# Mutating a minibinder against an EFG domain-containing protein

The target is an elongation factor EFG domain-containing protein from Endopterygota, possibly a single domain of it.

Target sequence: MLEEAGLVLLEPIMQLEIVTPELHSASVIGDLGRRRAEIQEITLRKSDKIIRSLTPLSELLGYATKLRILTSGTGNFSLEFDSYRRMTCSDEQEAIRNITGF

Starting binder sequence: SKSEARARLDSLKAMLKNSGGDPKILFKIRRRMDRLYIELRRLDPEDPEVKQIKAEYKAFFKELAEVMANQ

Structure prediction before any mutation:
């Protein structure tokens, strides 16, 4: 976190948890890739995939509608604040990412 | 100061309540949250009141994100 680099260089990151039937999971994952999401964990529970990702807040406008479309109404999601991250795509920037507690 | 941080957070909660989901207002709130984040990081992390304000900040951020996602 580099406060002196200015606010324009930082963006809020959300923990996004998605629960979807397995048959829709590929579509959900593909869409997350287009949103600059970083998938942290995928688990299978019965016939559902639970997908946990870190996704920029700016990519989440209107997400509920998109998820409903991708999953034919069967998927749901939840959000928690994670951290602020520098808006660059280097591996070093991922290591600078703050833990949930500030 | 911690009293200024609390007042700013309370003001943001009021802005969200009155926003009607208007994306322009939501992004204004987001930008002010960015500034508040920096202010909160400078406060004493062991102060119980600072911990409480940070917990409220996180809960509010979740609320803002949920409103944005349902646009």
């Amino acid at each position: 976190m580099l406060e002196e680099a200015g606010l324009v260089l930082l963006e809020p990151i959300m923990q996004l948890e998605i629960v979807t039937p397995e048959l829709h999971s590929a579509s959900v994952i593909g869409d997350l890739g287009r949103r600059r999401a970083e998938i942290q964990e995928i688990t299978l529970r019965k016939s559902d995939k639970i997908i946990r990702s870190l996704t920029p807040l700016s990519e989440l406008l209107g997400y509920a509608t998109k998820l409903r479309i991708l999953t034919s109404g069967t998927g749901n999601f939840s959000l928690e604040f994670d951290s602020y991250r520098r808006m660059t795509c280097s591996d070093e920037q991922e290591a600078i990412r703050n833990i949930t507690g500030f | 100061s911690k009293s200024e941080a609390r007042a700013r957070l309370d003001s943001l909660k009021a802005m969200l309540k009155n926003s009607g989901g208007d994306p322009k207002i939501l992004f204004k709130i987001r930008r002010r949250m960015d500034r508040l984040y920096i202010e909160l990081r400078r406060l004493d992390p062991e102060d119980p009141e600072v911990k409480q304000i940070k917990a409220e900040y996180k809960a509010f951020f979740k609320e803002l994100a949920e409103v944005m996602a349902n646009q």

Nothing here is measured: all structures and effects on binding are computed predictions.

## Arg35 to Glu, Ala65 to Phe and Ala69 to Tyr

This triple mutant is predicted to be severely damaging, so the starting binder remains the working design. In the binder's third helix, Ala65 rests on target Met14, while Ala69 meets target Phe77 and forms backbone hydrogen bonds with target Tyr63 and Ala64. Arg35, in the second helix, touches target Leu7. Aromatic rings may not fit where the helix approaches so closely, but the mutant cannot be placed reliably on the target, leaving the cause uncertain.

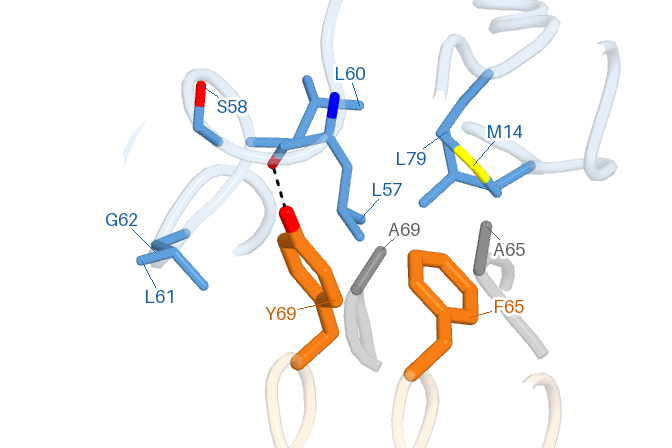
Ala69 to Tyr and Ala65 to Phe near target Met14, Leu57 and Leu79, with old side chains gray, new ones orange and target residues blue. Dashes in these pictures mark polar contacts in a single prediction; only those that persist from model to model count as bonds in the text.

## Arg30 to Phe and Arg35 to Phe

Predicted affinity falls sharply with both arginines replaced, and the mutant is discarded. The binder sits differently: position 30, in the second helix, leaves target Pro12 for target Leu60, Phe77 and Leu79, and position 35 loses target Leu7. The new ring finds hydrophobic partners, but apparently at the expense of a better overall arrangement.

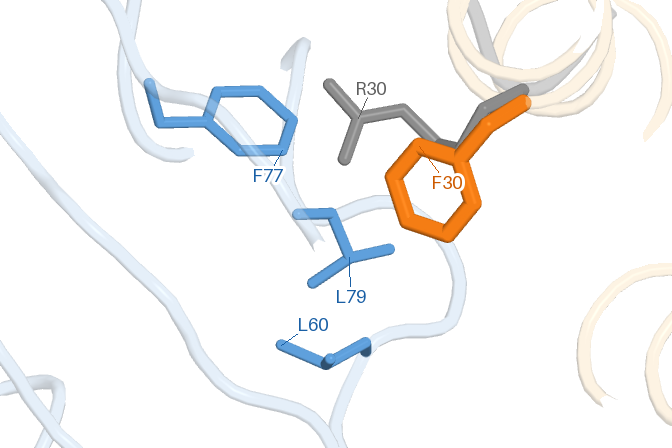
Arg30 to Phe beside target Leu60, Phe77 and Leu79, with the old binder superimposed on the new pose.

## Lys62 to Pro and Glu66 to Ala

The modelled interaction gets weaker, and neither mutation is kept. Binder Lys62 forms a salt bridge with target Glu80, whereas proline only grazes that region. Proline also lacks a backbone amide hydrogen and may disturb the third helix. Position 66 skims target Leu79 both before and after, making it the less likely cause.

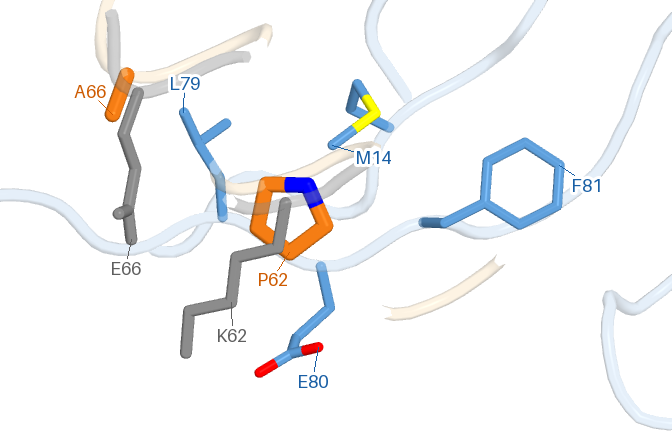
Lys62 to Pro and Glu66 to Ala near target Met14, Leu79, Glu80 and Phe81.

## Ile38 to Lys, Lys58 to Thr and Glu66 to Lys

A large fall in predicted affinity rules out this combination. Binder Lys38 loses the hydrophobic contact that isoleucine makes with target Leu7, position 58 shifts from target Phe102 to Phe81, and position 66 stays peripheral. Binder Tyr37 gains target Leu10, but binder Asp34 loses its packing and backbone hydrogen bond with target Tyr84. The losses may outweigh the gains, though no single mutation can be blamed.

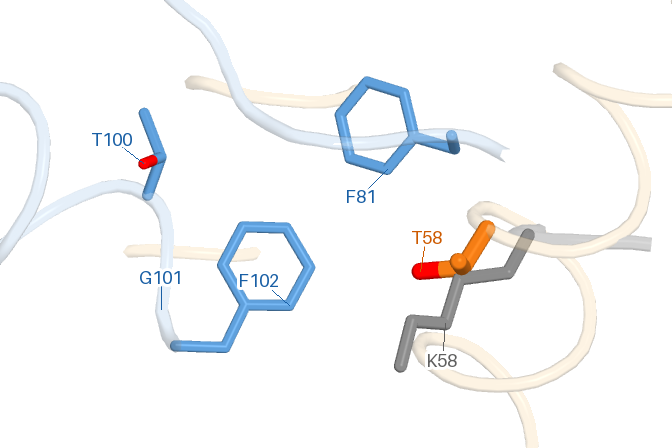
Lys58 to Thr near target Phe81 and Phe102.

## Ala65 to Gln and Asn70 to Tyr

Here the modelled interaction gets much weaker, and the working design stands. Binder Gln65 reaches beyond target Met14 to Leu57 and Leu79, hydrogen bonding to the latter's backbone. Binder Tyr70 lies against target Ala64, which asparagine only brushes, and Phe77. However, binder Asp34 and Phe61 lose contacts with target Tyr84, and binder Lys62 loses packing against target Glu80. Added bulk near the helix end may lever other parts of the interface apart.

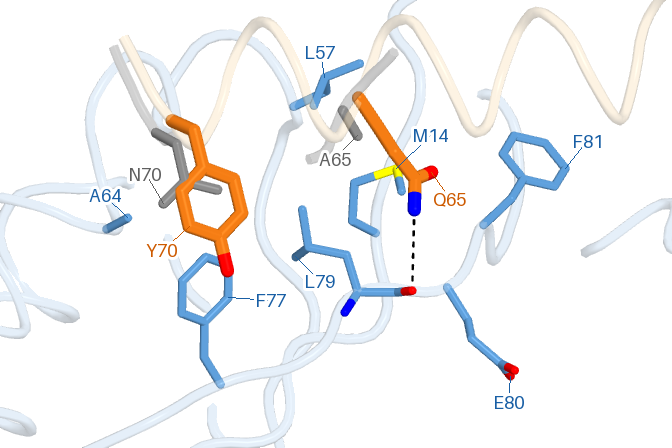
Ala65 to Gln and Asn70 to Tyr among target Met14, Leu57, Ala64, Phe77 and Leu79.

## Leu12 to Ala, Arg35 to Ala and Tyr57 to His

Predicted affinity rises, and this mutant becomes the working design. In the third helix, binder Tyr57 touches target Phe81 and Phe102 and hydrogen bonds to target Tyr84; the smaller histidine merely brushes Tyr84. Binder Ala35 gives up target Leu7, and position 12, in the first helix, has no lasting target contact either way. Binder Lys58 gains target Phe81 while binder Phe61 loses target Met14. These contacts do not readily explain the gain.

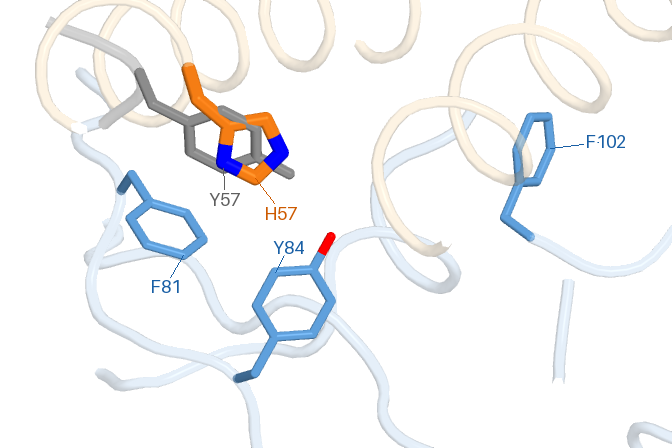
Tyr57 to His beside target Phe81, Tyr84 and Phe102.

## Ala35 to Leu, Ala65 to Leu and Ala69 to Leu

The three leucines are predicted to be highly damaging and are dropped. No dependable bound arrangement emerges. Binder Ala35 has no regular partner, whereas Ala65 and Ala69 sit against target Met14 and Phe77, so crowding along the third helix is again plausible.

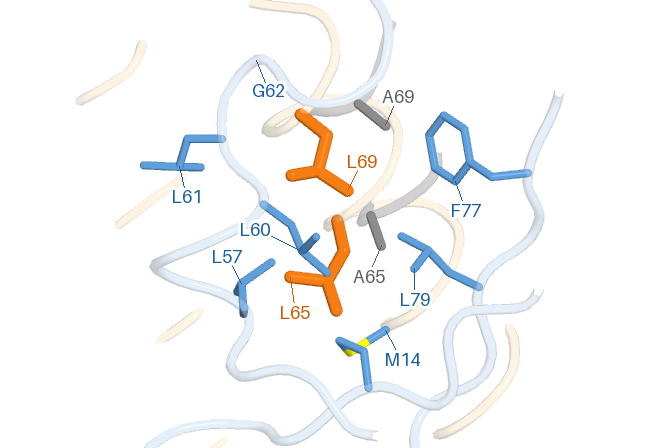
Ala69 to Leu and Ala65 to Leu near target Met14, Leu57, Phe77 and Leu79.

## Tyr37 to His and Glu66 to Arg

This pair is predicted to be tolerated, but offers no advantage and is not adopted. Binder His37, in the second helix, preserves a ring against target Tyr84. Binder Arg66 lies along target Phe77 and Leu79, where glutamate hardly makes contact. Additional contact alone evidently need not improve a design.

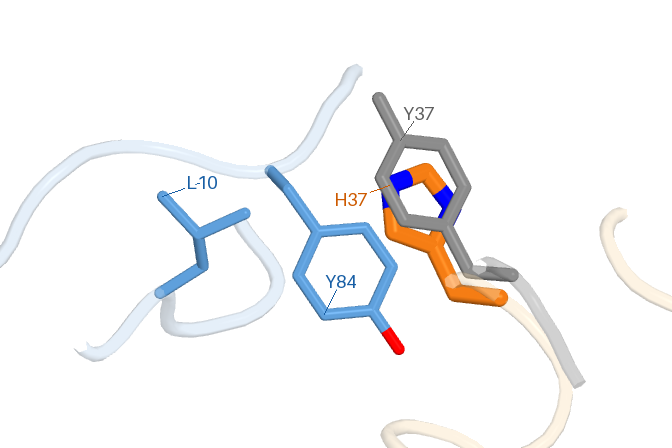
Tyr37 to His beside target Leu10 and Tyr84.

## Arg41 to Tyr, Arg42 to Val and Lys62 to Leu

Predicted affinity falls steeply, and the mutant is set aside. Binder positions 41 and 42 have no persistent target contact before or after. Binder Leu62 touches target Leu79 but cannot reproduce lysine's hydrogen bond to that residue's backbone or its salt bridge to target Glu80. Binder Arg30 and Asp34 also lose contacts. As with proline, removing the charge at position 62 is a likely contributor.

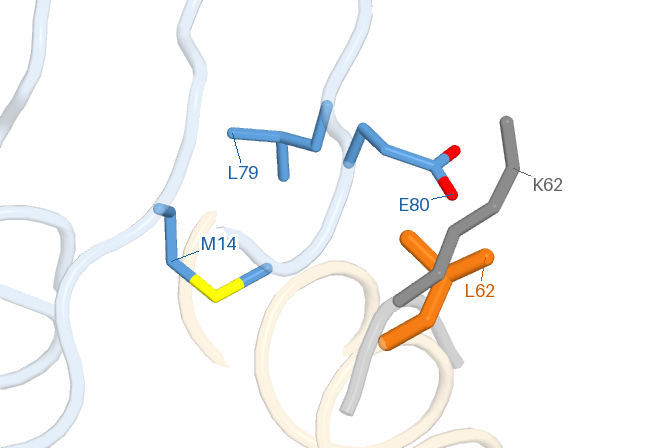
Lys62 to Leu near target Met14, Leu79 and Glu80.

## Leu26 to Ile, Phe27 to Leu and Gln71 to Ile

Together these mutations weaken the modelled interaction and are not retained. Positions 26 and 27, in the binder's second helix, lack stable target contacts in both versions, and terminal Ile71 meets target Leu61 as glutamine does. Binder Met68 loses its contact with target Leu61, which suggests an indirect effect.

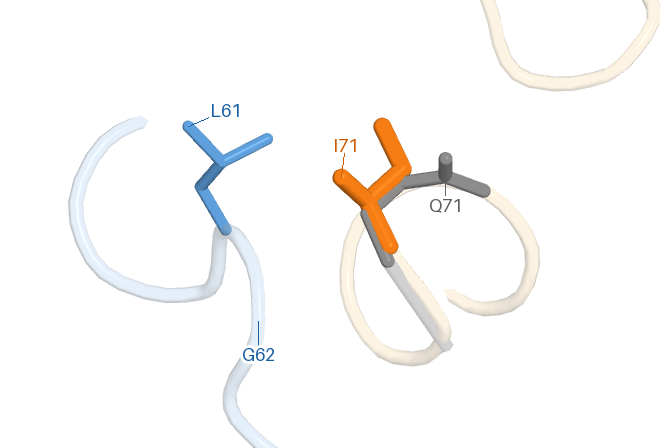
Gln71 to Ile beside target Leu61 and Gly62.

## Phe61 to Leu and Ala69 to Lys

Predicted affinity is essentially unchanged, and the working design stays. Binder Leu61 keeps target Pro12, Phe81 and Tyr84 but releases target Leu57, which binder Leu64 now touches. Binder Lys69 retains both the backbone hydrogen bonds and the contact with target Phe77. Position 69 can therefore accommodate a long, flexible side chain, pointing to position 65 as the likelier source of the earlier crowding.

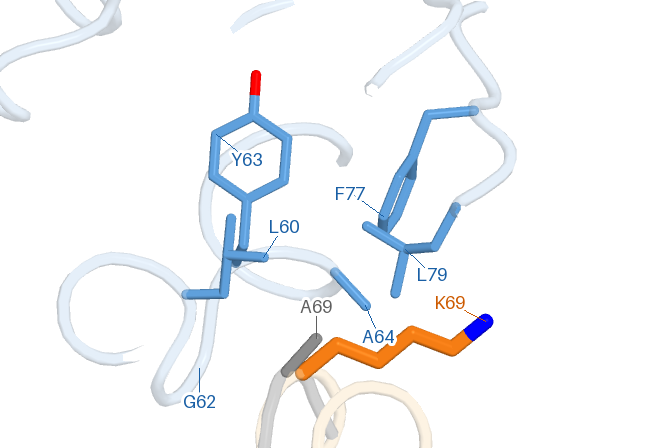
Ala69 to Lys near target Tyr63, Ala64 and Phe77.

## Leu26 to Val and Phe27 to His

The modelled interaction gets far weaker, so this pair is rejected. Neither position holds a steady target contact before or after, yet binder Arg30 loses its hydrogen bond to the backbone of target Leu10, and binder Met68 again loses target Leu61. The original hydrophobic residues may help position the binder's helices.

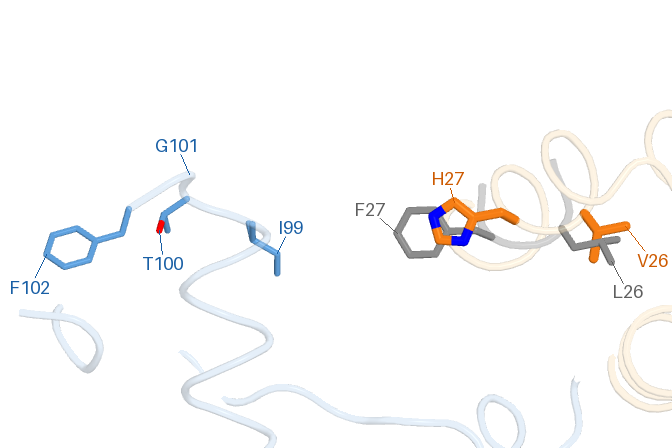
Phe27 to His and Leu26 to Val, shown with target Ile99 through Phe102.

## Arg30 to Ile and Phe61 to Met

These mutations are predicted to be advantageous, and both enter the working design. Binder Ile30 gives up the hydrogen bond to target Leu10 but keeps target Pro12 and adds Leu57. Binder Met61 retains target Pro12 and Phe81 while releasing Leu57 and Tyr84.

Elsewhere, binder Phe27, Arg31 and His57 gain target Ser58, Ile99 and Phe81 respectively, although binder Asp34 loses contacts with target Tyr84. A branched hydrocarbon and a flexible methionine may fit the nonpolar surface around target Pro12 better, but their contributions cannot be separated.

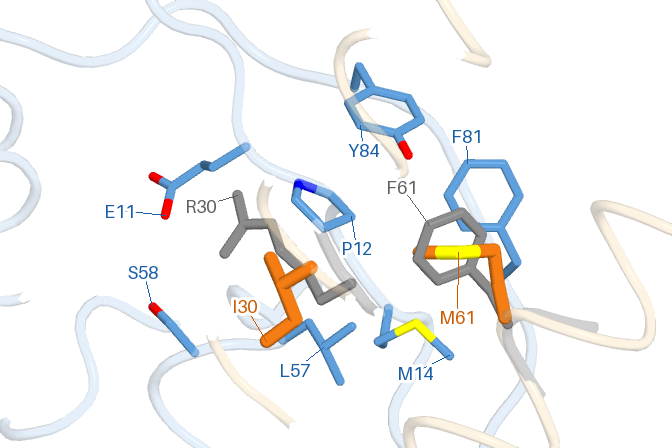
Phe61 to Met and Arg30 to Ile around target Pro12, Leu57, Phe81 and Tyr84.

## Tyr37 to Phe, His57 to Phe and Gln71 to Glu

The modelled interaction holds about level, and the mutant is not carried forward. Binder Phe37 keeps target Leu10 and Tyr84, suggesting that the tyrosine hydroxyl is dispensable. Binder Phe57 touches target Tyr84 as well as Phe81, and binder Glu71 stays on target Leu61. Binder Asp34 regains its hydrogen bond to target Tyr84, without net benefit.

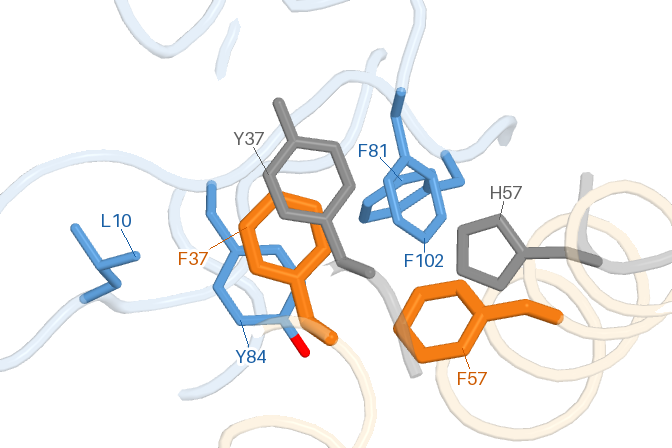
Tyr37 to Phe and His57 to Phe near target Leu10, Phe81 and Tyr84.

## Tyr37 to Glu, Leu64 to Val and Asn70 to Asp

This set is predicted to be tolerated, leaving the working design as it is. Binder Glu37 keeps target Tyr84 but loses Leu10, the shorter Val64 scarcely reaches target Leu57, and position 70 still just grazes target Ala64. Binder His57 also loses target Phe81. These lost contacts appear individually modest in importance.

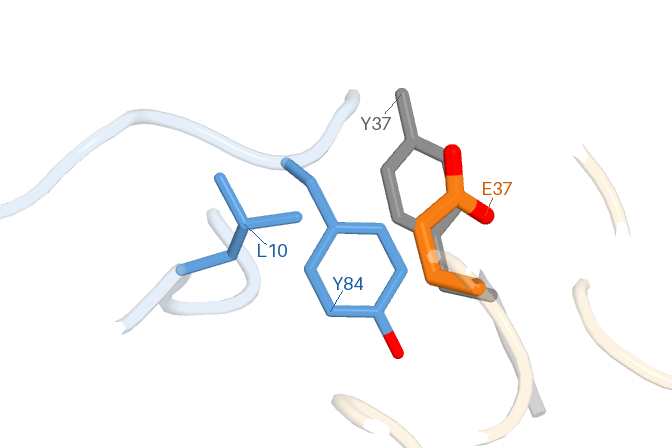
Tyr37 to Glu beside target Leu10 and Tyr84.

## Leu64 to Phe and Glu66 to Leu

Predicted affinity hardly moves, and neither mutation is adopted. Binder Phe64 meets target Leu57 just as leucine does, while binder Leu66 makes fuller contact with target Leu79 than glutamate. Extra hydrophobic surface at these positions seems to add little.

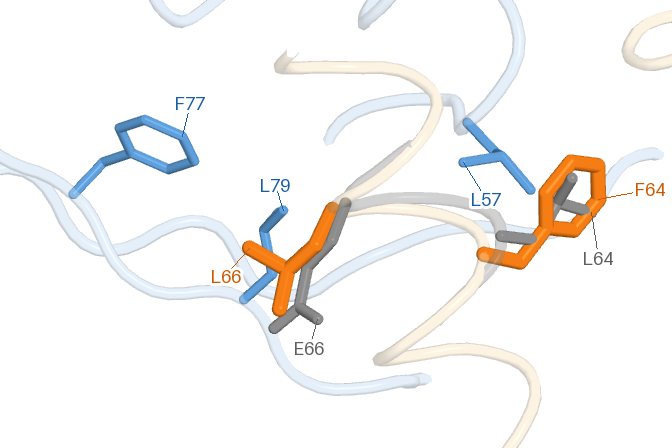
Leu64 to Phe and Glu66 to Leu near target Leu57, Phe77 and Leu79.

## Phe27 to Leu, Ile30 to Phe and His57 to Phe

This combination is predicted to be damaging and is discarded. Binder Leu27 loses target Ser58, which binder Phe30 now touches alongside target Pro12 and Leu57. Binder Pro23, Arg31 and Met68 lose target Leu61, Ile99 and Ser58 respectively. Binder Phe57 makes the same contacts as in the earlier tolerated mutant, so the redistribution of bulk between positions 27 and 30 is the likelier cause.

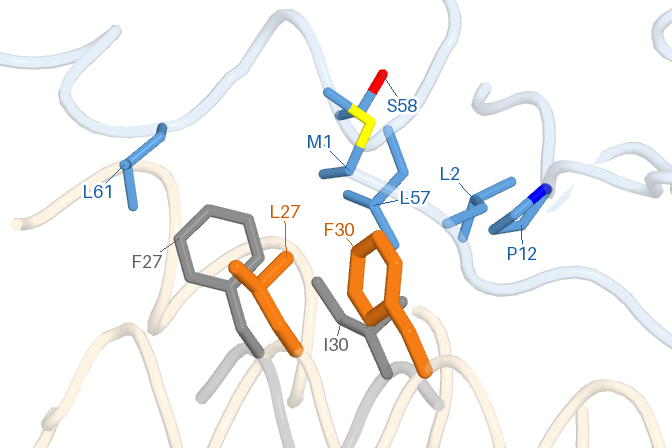
Ile30 to Phe and Phe27 to Leu near target Pro12, Leu57, Ser58 and Leu61.

## The resulting design

The best design combines Leu12 to Ala, Arg30 to Ile, Arg35 to Ala, Tyr57 to His and Phe61 to Met. Its modelled interaction is much stronger than that of the starting binder, and its interface is predicted with confidence.

Final sequence: SKSEARARLDSAKAMLKNSGGDPKILFKIIRRMDALYIELRRLDPEDPEVKQIKAEHKAFMKELAEVMANQ

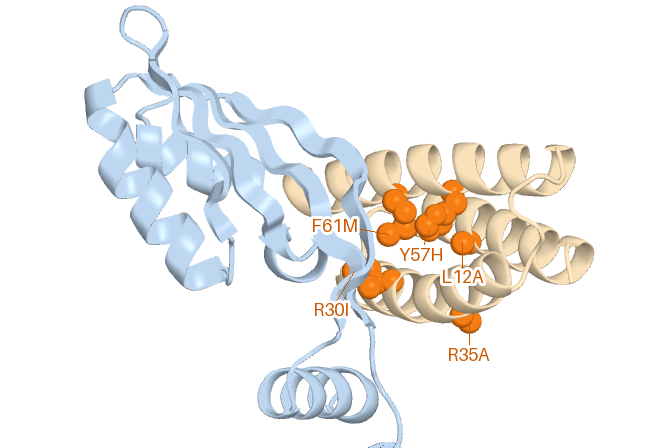
The final complex, with the target pale blue, the binder pale orange and side chains that differ from the start as orange spheres.

## What this target wants from a binder

The predictions favor two helices laid across a largely hydrophobic surface. Medium-sized nonpolar side chains, binder Ile30 and Met61, together cover target Pro12, Leu57 and Phe81. Binder Met68 lies over target Leu57, Ser58 and Leu61, and the backbones of binder residues 68 and 69 hydrogen bond to target Gly62, Tyr63 and Ala64.

They also favor keeping a small Ala65 against target Met14, a positive Lys62 opposite target Glu80, and Phe27 beside target Ser58. Every mutant altering one of these binder residues lowers predicted affinity, as do both carrying Phe30, although each includes other mutations. Binder positions 37, 64 and 66 accept varied side chains without clear gain. The changes to avoid are bulk at position 65, loss of the charge at 62, a smaller residue at 27 and phenylalanine at 30.